# Mutating a nanobody against a RanBP2-type domain

The surface this nanobody covered was a mix of short helices and loops on a RanBP2-type domain-containing protein from Oleiagrimonas. It offered aromatic rings and small nonpolar side chains to pack against, with a helical, arginine-bearing tail to one side.

Target sequence: MTREPEIYCPACQWHPRGDSRWICARSKGGCGTRWNTFWTGGCCPGCGHHWETTQCLVCKKVSPHVDWYHFPPEEEAQREKAREVTA

Starting nanobody: QVQLQESGGGLVQPGGSLRLSCAASGSSSFSLNPGWYRQTPGNQRELVATIMFTGITLYADSLKGRFTISRENAENTVYLQMNSLKPEDTAIYYCKYTALDYLHRMPHYWGQGTQVTVSS

Predicted complex (target, then binder):
């Protein structure tokens, strides 16, 4: 049974709210859509662009999107074991 | 490598219903938000519905109330129940699977697409 991750900024630990919105930035090839990026794992629902980084709306640091997902310690230990086997 | 198999598409009359299925097979990873997209000629793929691992669902505004996404975690399967179909729903429907793998990567997988045609 896989434990669910918690979502928060890896730099400042801010937890996004349900009404938080990010923009599919046109300057980076996006379409201007505003949405909560965690609804879709970073995929813009307007154009399908996959955003690999996410800027924190509080501390403004840009982090890899995957770094926002924090598994419980027991699950993270199991995931570390799996990395050793596949490496 | 995750492989996706869509099924359930076809030809249906306006007002009819279809149920799309997408089964994922391959190496296991944590599934973040499986979903459905659709595409018409000359246009980009657009979101139809997605369901987060938390259970939160997101639907395109134009589909309000007509489509329902659900998932069966034991079989790694996501479903799209499509009711009250209209000719404008005619499109190729793609299943999308987004994973968070053990190498701390977020790979995205697309199915091959299934045609849905709504015509009298």
């Amino acid at each position: 049974m896989t434990r669910e991750p918690e979502i928060y900024c890896p730099a400042c630990q801010w937890h996004p709210r349900g009404d938080s919105r990010w923009i599919c930035a046109r300057s980076k090839g996006g379409c201007g859509t505003r949405w909560n990026t965690f609804w879709t794992g970073g995929c813009c629902p307007g154009c399908g662009h996959h955003w690999e980084t996410t800027q924190c709306l509080v501390c403004k640091k840009v982090s890899p999107h995957v770094d926002w997902y924090h598994f419980p310690p027991e699950e993270e230990a199991q995931r570390e074991k799996a990395r050793e086997v596949t490496a | 490598q995750v492989q996706l198999q869509e099924s359930g598409g076809g030809l249906v009359q306006p007002g009819g219903s279809l149920r799309l299925s997408c089964a994922a097979s391959g190496s296991s990873s944590f599934s973040l938000n499986p979903g459905w997209y659709r595409q018409t000629p000359g246009n980009q793929r657009e979101l139809v519905a997605t369901i987060m691992f938390t259970g939160i669902t997101l639907y395109a505004d134009s589909l309000k109330g007509r489509f329902t996404i659900s998932r069966e975690n034991a079989e790694n399967t996501v479903y799209l129940q499509m009711n009250s179909l209209k000719p404008e729903d005619t499109a190729i429907y793609y299943c999308k699977y987004t994973a968070l793998d053990y190498l701390h990567r977020m790979p995205h997988y697309w199915g091959q697409g299934t045609q849905v045609t709504v015509s009298s």

Residues are numbered sequentially along each chain, not by an antibody scheme. All structures and changes in binding described here were computed, and none was measured.

At the start, the nanobody's CDR1 and CDR2 loops lay across the target's Glu4 to Ile7, Phe38 to Thr40, Tyr69 and Phe71. CDR3 reached from the target's His50 over Val66 to Arg79 and Arg83 in the tail. Each round made one mutation in the best design so far, called the parent.

## Round 1: H104Y

Next to the parent, the H104Y variant was predicted to bind worse. His104 in CDR3 had packed on the target's Val66 and hydrogen-bonded to Asp67. Tyrosine kept Val66 but swung toward the target's Arg79 and Arg83, bonding to Glu76 instead. The backbone of the binder's Leu100 and Tyr102 lost its hydrogen bonds to those arginines, which may have outweighed the new contacts.

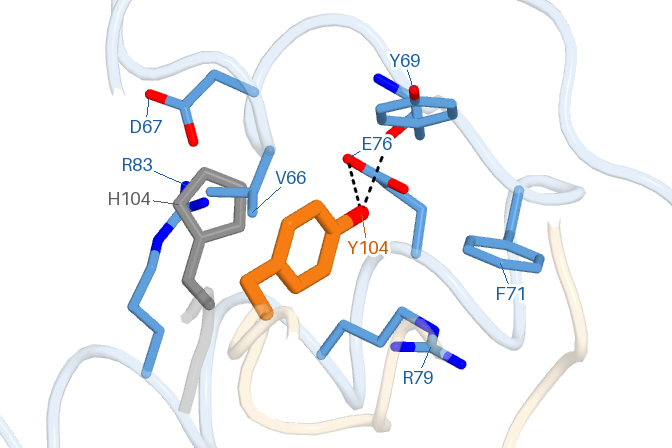
H104Y near the target's Val66, Asp67, Glu76 and Arg79, with the old side chain gray, the new one orange and target residues blue. The close-ups each come from a single predicted structure, whose polar contacts are dashed; the text goes by what most predictions agree on, which may be fewer bonds.

## Round 2: F53L

F53L came out far behind the parent in the prediction. Phe53 in CDR2 had covered the target's Glu4, Pro5 and Ile7, while leucine reached only Glu4 and Pro5. Hydrogen bonds around the binder's Asn33 also rearranged. Aromatic rings pack well against proline, and the smaller leucine probably covered this patch poorly.

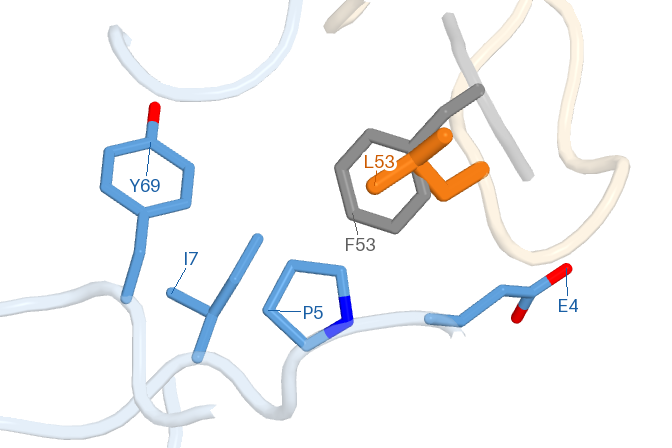
F53L with the target's Glu4, Pro5, Ile7 and Tyr69.

## Round 3: M106S

With M106S, modelled binding was diminished. Met106 in CDR3 had stretched across the target's Gly41, His65 and Val66, but serine only grazed His50 and Val66. A short polar side chain apparently could not replace that nonpolar reach.

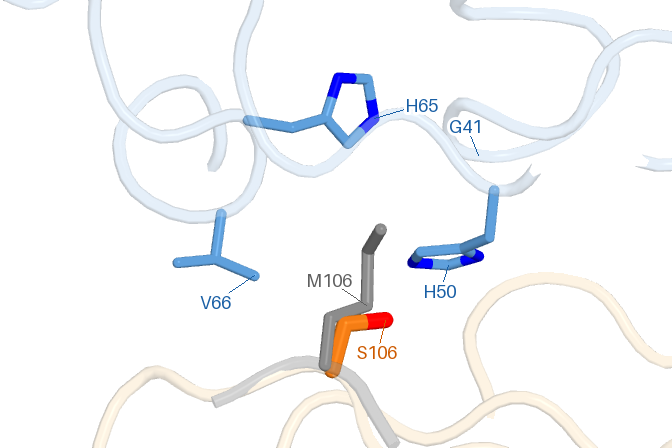
M106S with the target's Gly41, His50, His65 and Val66.

## Round 4: F53W

Compared with the parent, the F53W variant was expected to bind less well. Tryptophan touched the same target residues as phenylalanine, Glu4, Pro5 and Ile7, so the contacts did not explain the drop. With leucine also behind, the patch seemed to suit phenylalanine's particular size and shape.

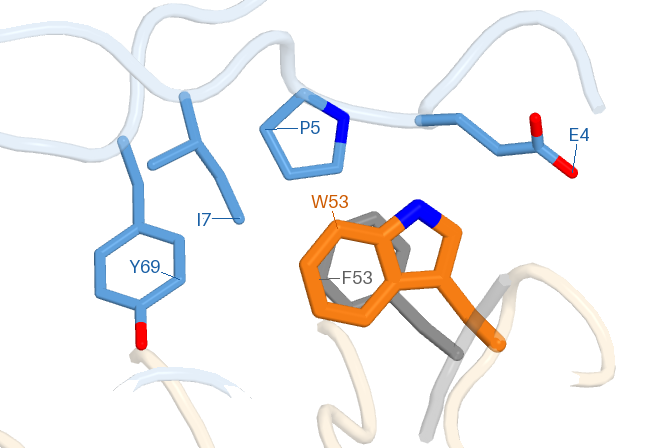
F53W with the target's Glu4, Pro5, Ile7 and Tyr69.

## Round 5: M52Y

The prediction put M52Y far behind the parent. Met52 in CDR2 had rested on the target's Phe38 and Trp39, and with tyrosine there the complex could not be modelled reliably. Methionine can bend around aromatic neighbours, whereas a rigid ring may not have fitted.

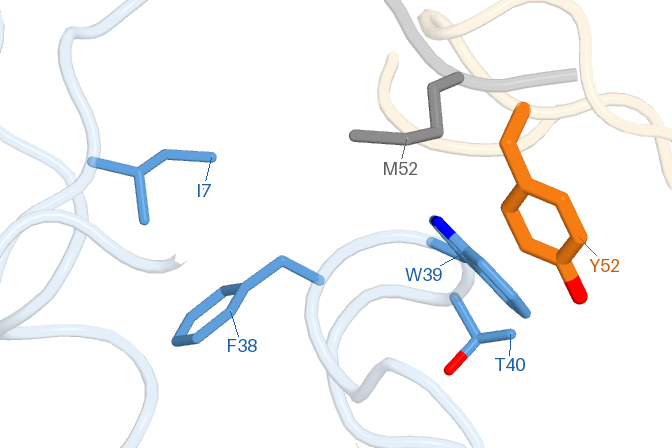
M52Y with the target's Ile7, Phe38, Trp39 and Thr40.

## Round 6: R105G

R105G reduced predicted binding. Arg105 in CDR3 had only brushed the target's Val66, as glycine did too. Yet the backbone of the binder's Asp101 and Tyr102 lost its hydrogen bonds to the target's Arg79 and Arg83, while CDR2 gained a little packing. The effect was probably indirect, through the shape of CDR3.

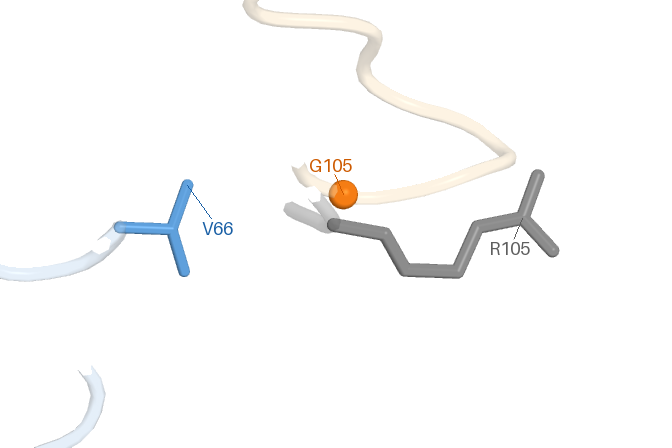
R105G beside the target's Val66.

## Round 7: L32I

The L32I variant was predicted to bind about as well as the parent. Leu32 in CDR1 had packed against the target's Tyr69, and isoleucine did likewise. The two are equally large and nonpolar, and the different branching seemed to matter little. The parent kept its leucine.

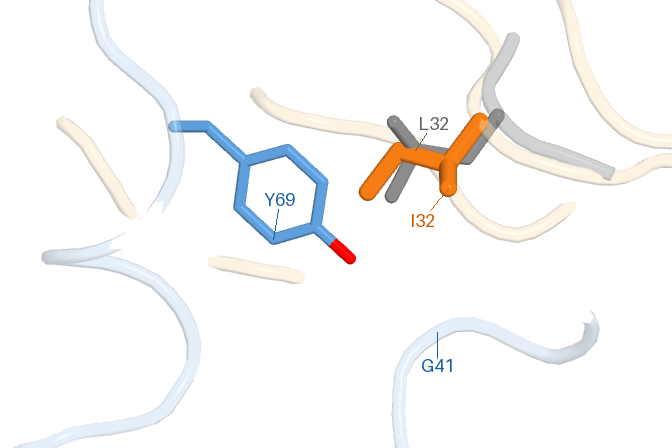
L32I with the target's Gly41 and Tyr69.

## Round 8: L32Y

L32Y finished far behind the parent in the calculations. Leucine's packing on the target's Tyr69 gave way to a model with no dependable binding position. A space that accepted leucine or isoleucine may have been too tight for a ring.

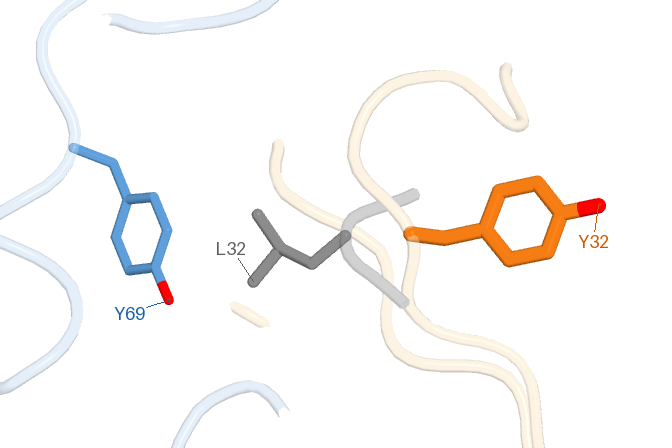
L32Y beside the target's Tyr69.

## Round 9: M52F

With M52F, computed binding fell sharply. Phenylalanine kept methionine's contact with the target's Trp39 but lost Phe38, and CDR3 lost its backbone hydrogen bonds to the target's Arg79. Tyrosine had also fared badly, which pointed to the ring they share as the problem.

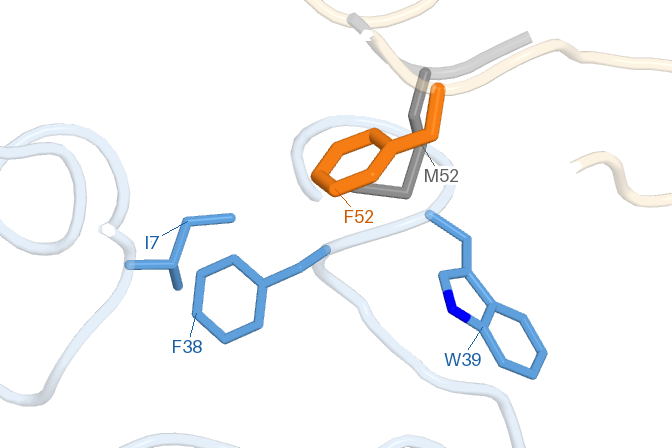
M52F with the target's Ile7, Phe38 and Trp39.

## Round 10: L100Y

Against the parent, the L100Y variant was modelled as a weaker binder. Leu100 in CDR3 had sat among the target's Val66, Tyr69 and Phe71, its backbone bonded to Arg79. Tyrosine kept that packing, but both it and the neighbouring Asp101 lost their backbone bonds to Arg79. The larger ring probably nudged the loop out of place.

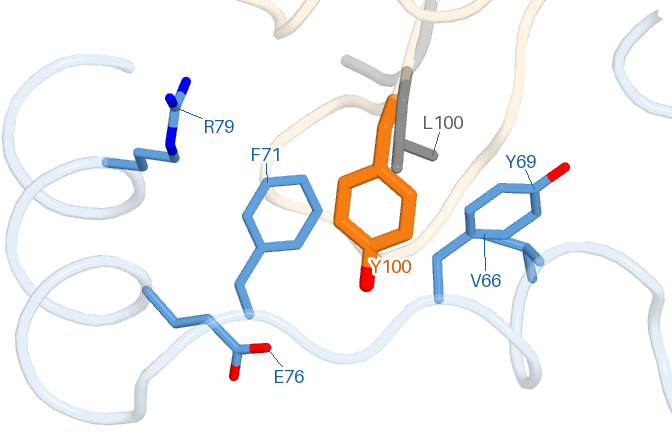
L100Y with the target's Val66, Tyr69, Phe71 and Arg79.

## Round 11: L100A

L100A was predicted to trail the parent by a wide margin. Alanine reached only the target's Phe71, giving up Val66 and Tyr69, and the backbone bonds to Arg79 vanished again. Underfilling this hydrophobic site appeared to cost more than overfilling it.

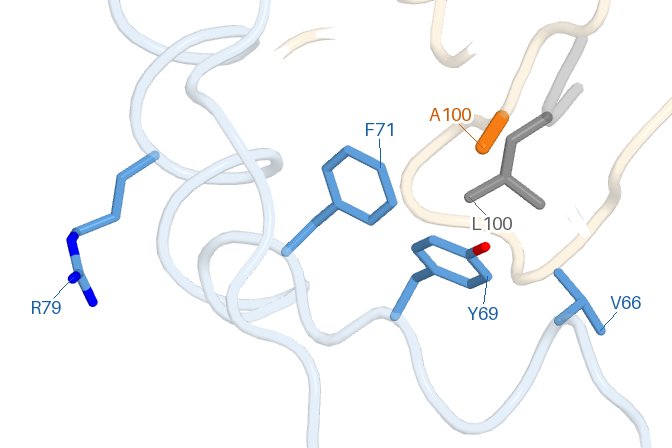
L100A with the target's Val66, Tyr69, Phe71 and Arg79.

## Round 12: L32N

L32N greatly diminished predicted binding. Where leucine had lain against the target's Tyr69, asparagine yielded no trustworthy complex. It is close to leucine in size but ends in a polar amide, suggesting that this position needed nonpolar character as well as fit.

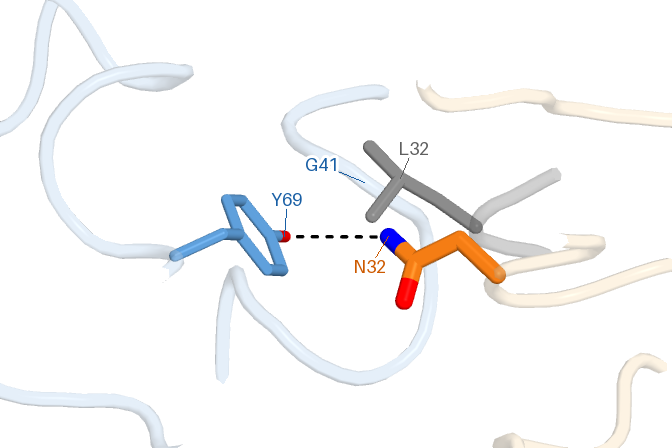
L32N with the target's Gly41 and Tyr69.

## Round 13: L58V

Next to the parent, the L58V variant was predicted to bind better. Leu58 in CDR2 had packed on the target's Trp39, and valine touched both Trp39 and Thr40. The binder's Met52 also gained the target's Gly41, and Phe53 gained Tyr69. The shorter side chain may have let CDR2 settle closer. This variant became the parent.

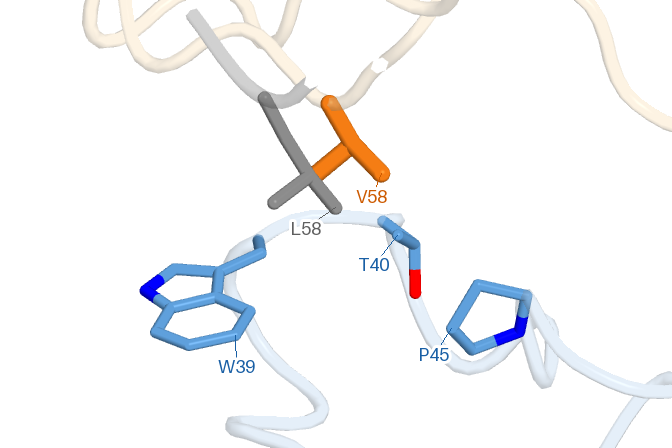
L58V with the target's Trp39, Thr40 and Pro45.

## Round 14: M52I

M52I came out roughly level with the new parent in the prediction. Met52 now spanned the target's Phe38 through Gly41, whereas isoleucine touched only Trp39. Other CDR2 packing thinned too, but the binder's Asn33 gained hydrogen bonds to the backbone of the target's Phe38 and Trp39, perhaps compensating. The site thus tolerated an aliphatic replacement, though methionine was kept.

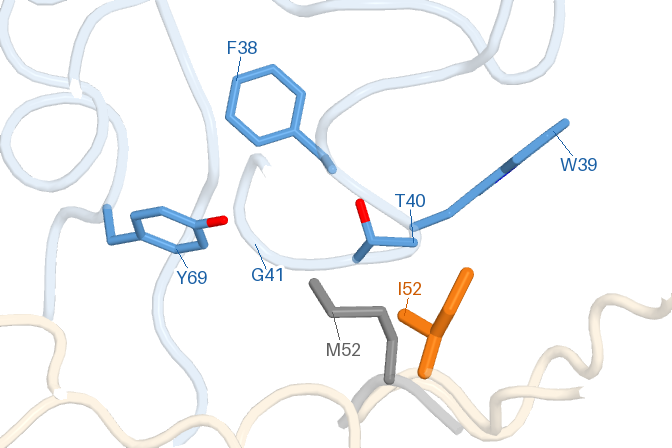
M52I with the target's Phe38, Trp39, Thr40 and Gly41.

## Round 15: H104Y

H104Y, tried this time alongside Val58, lowered modelled binding. In this parent, His104 both packed on and hydrogen-bonded to the target's Arg83, and tyrosine kept only the packing. As in round 1, the binder's Leu100 and Tyr102 lost their backbone bonds to the target's Arg79 and Arg83. The repeat suggested that the bigger ring disturbed CDR3's hold on the tail.

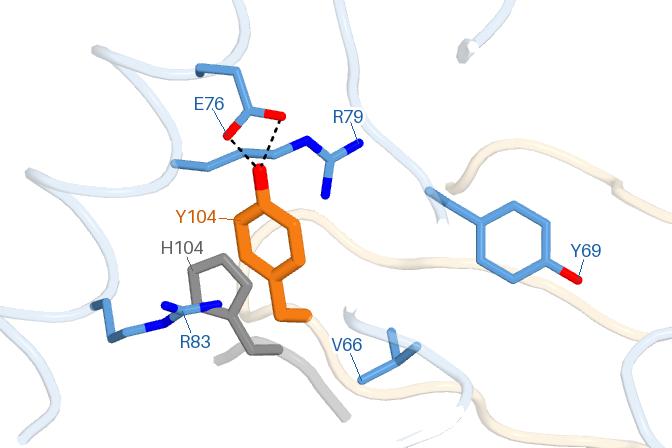
H104Y with the target's Val66, Glu76, Arg79 and Arg83.

## Round 16: L32R

Relative to the parent, the L32R variant was expected to bind far worse. Leucine had packed on the target's Tyr69, but with arginine no credible arrangement of the complex emerged. A long, charged side chain was presumably a poor match for a site that had accepted only compact nonpolar ones.

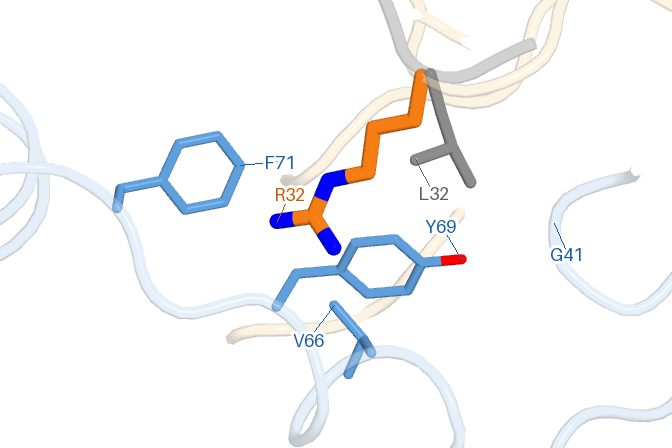
L32R with the target's Gly41, Val66, Tyr69 and Phe71.

## Round 17: R105W

The calculations placed R105W behind the parent. Like arginine, tryptophan made only glancing contact with the target's Val66, yet the binder's Leu100 and Tyr102 lost their backbone bonds to the target's Arg79 and Arg83. Since tiny and bulky replacements both loosened this region, Arg105 may have helped hold the loop's shape.

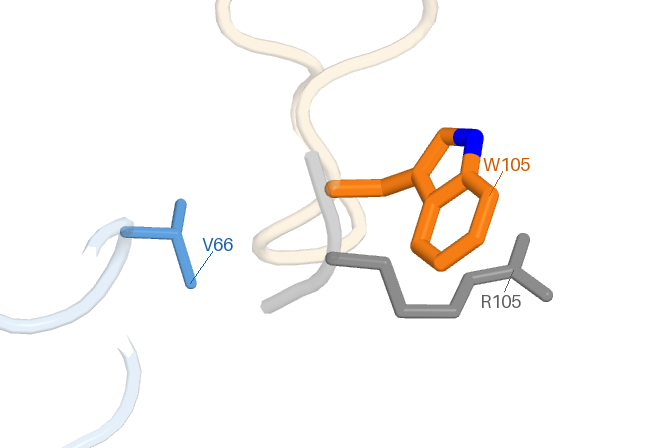
R105W beside the target's Val66.

## Round 18: L100I

L100I enhanced predicted binding. In this parent, Leu100 touched the target's Tyr69 and Phe71 but no longer Val66. Isoleucine reached all of them and kept the backbone bond to Arg79. The binder's His104 also gained packing on Phe71 and a hydrogen bond to the backbone of Tyr69, although Met52 lost Gly41. Branching nearer the backbone seemed to improve the fit without adding bulk, and the mutation joined L58V in the parent.

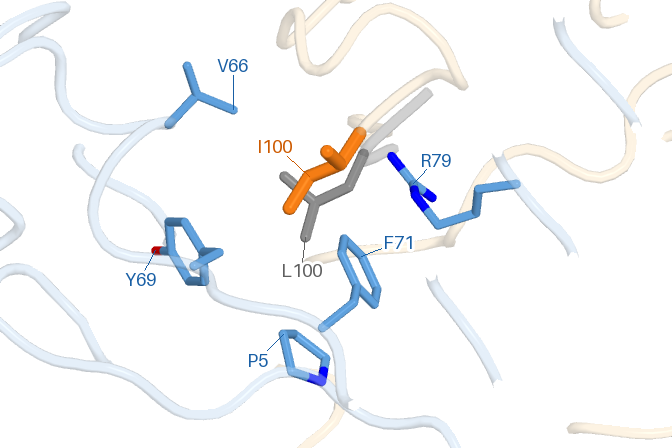
L100I with the target's Val66, Tyr69, Phe71 and Arg79.

## Round 19: M106L

The M106L variant was predicted to bind about as well as the parent. Met106 now lay on the target's His65, Val66 and Tyr69, and leucine traded Tyr69 for His50. Elsewhere, the framework gained contacts while CDR2 lost some. Unlike serine, leucine apparently supplied enough nonpolar surface, but it brought no clear gain and was not carried forward.

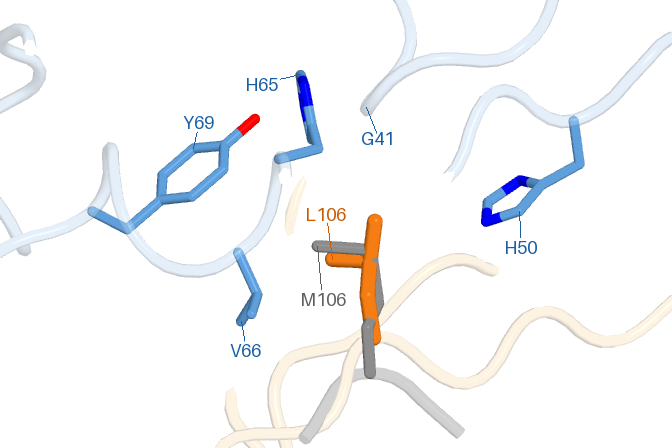
M106L with the target's His50, His65, Val66 and Tyr69.

## The resulting nanobody

The best design overall was L58V/L100I. It was predicted to bind better than the starting nanobody, with moderate confidence in the modelled interface.

Final sequence: QVQLQESGGGLVQPGGSLRLSCAASGSSSFSLNPGWYRQTPGNQRELVATIMFTGITVYADSLKGRFTISRENAENTVYLQMNSLKPEDTAIYYCKYTAIDYLHRMPHYWGQGTQVTVSS

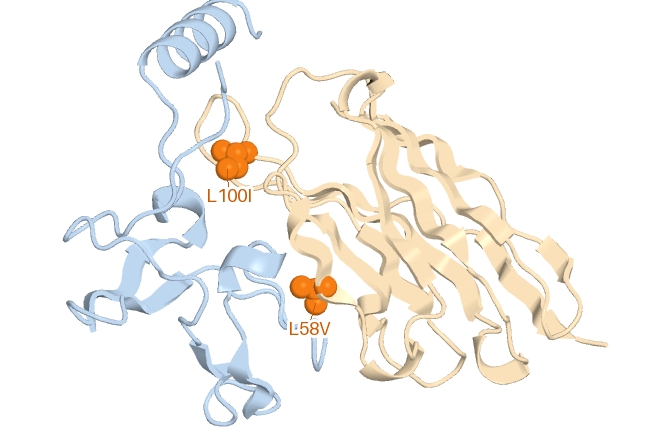
The whole complex, with the target pale blue, the nanobody pale orange and the L58V/L100I side chains as orange spheres.

## What this target wants from a binder

The predictions favored closely fitted nonpolar side chains on the target's aromatic patches. Against the target's Tyr69, binder position 32 needed leucine or isoleucine. Among Val66, Tyr69 and Phe71, position 100 did best with isoleucine, while position 106 accepted methionine or leucine over His65 and Val66.

Around the target's Trp39, the models favored methionine or isoleucine at binder position 52 and valine over leucine at 58. Phenylalanine at 53 was the best residue tried for covering the target's Glu4, Pro5 and Ile7.

The predictions also favored keeping CDR3's backbone hydrogen bonds to the target's Arg79 and Arg83. That meant retaining the binder's His104 and Arg105, even though the latter hardly touched the target.

The changes to avoid, by these calculations, were aromatic rings at 32, 52 or 100, polar or charged residues at 32, and very small side chains at 100 or 106. Every mutation that made a side chain bulkier lowered predicted binding, and both gains came from modest changes in aliphatic shape.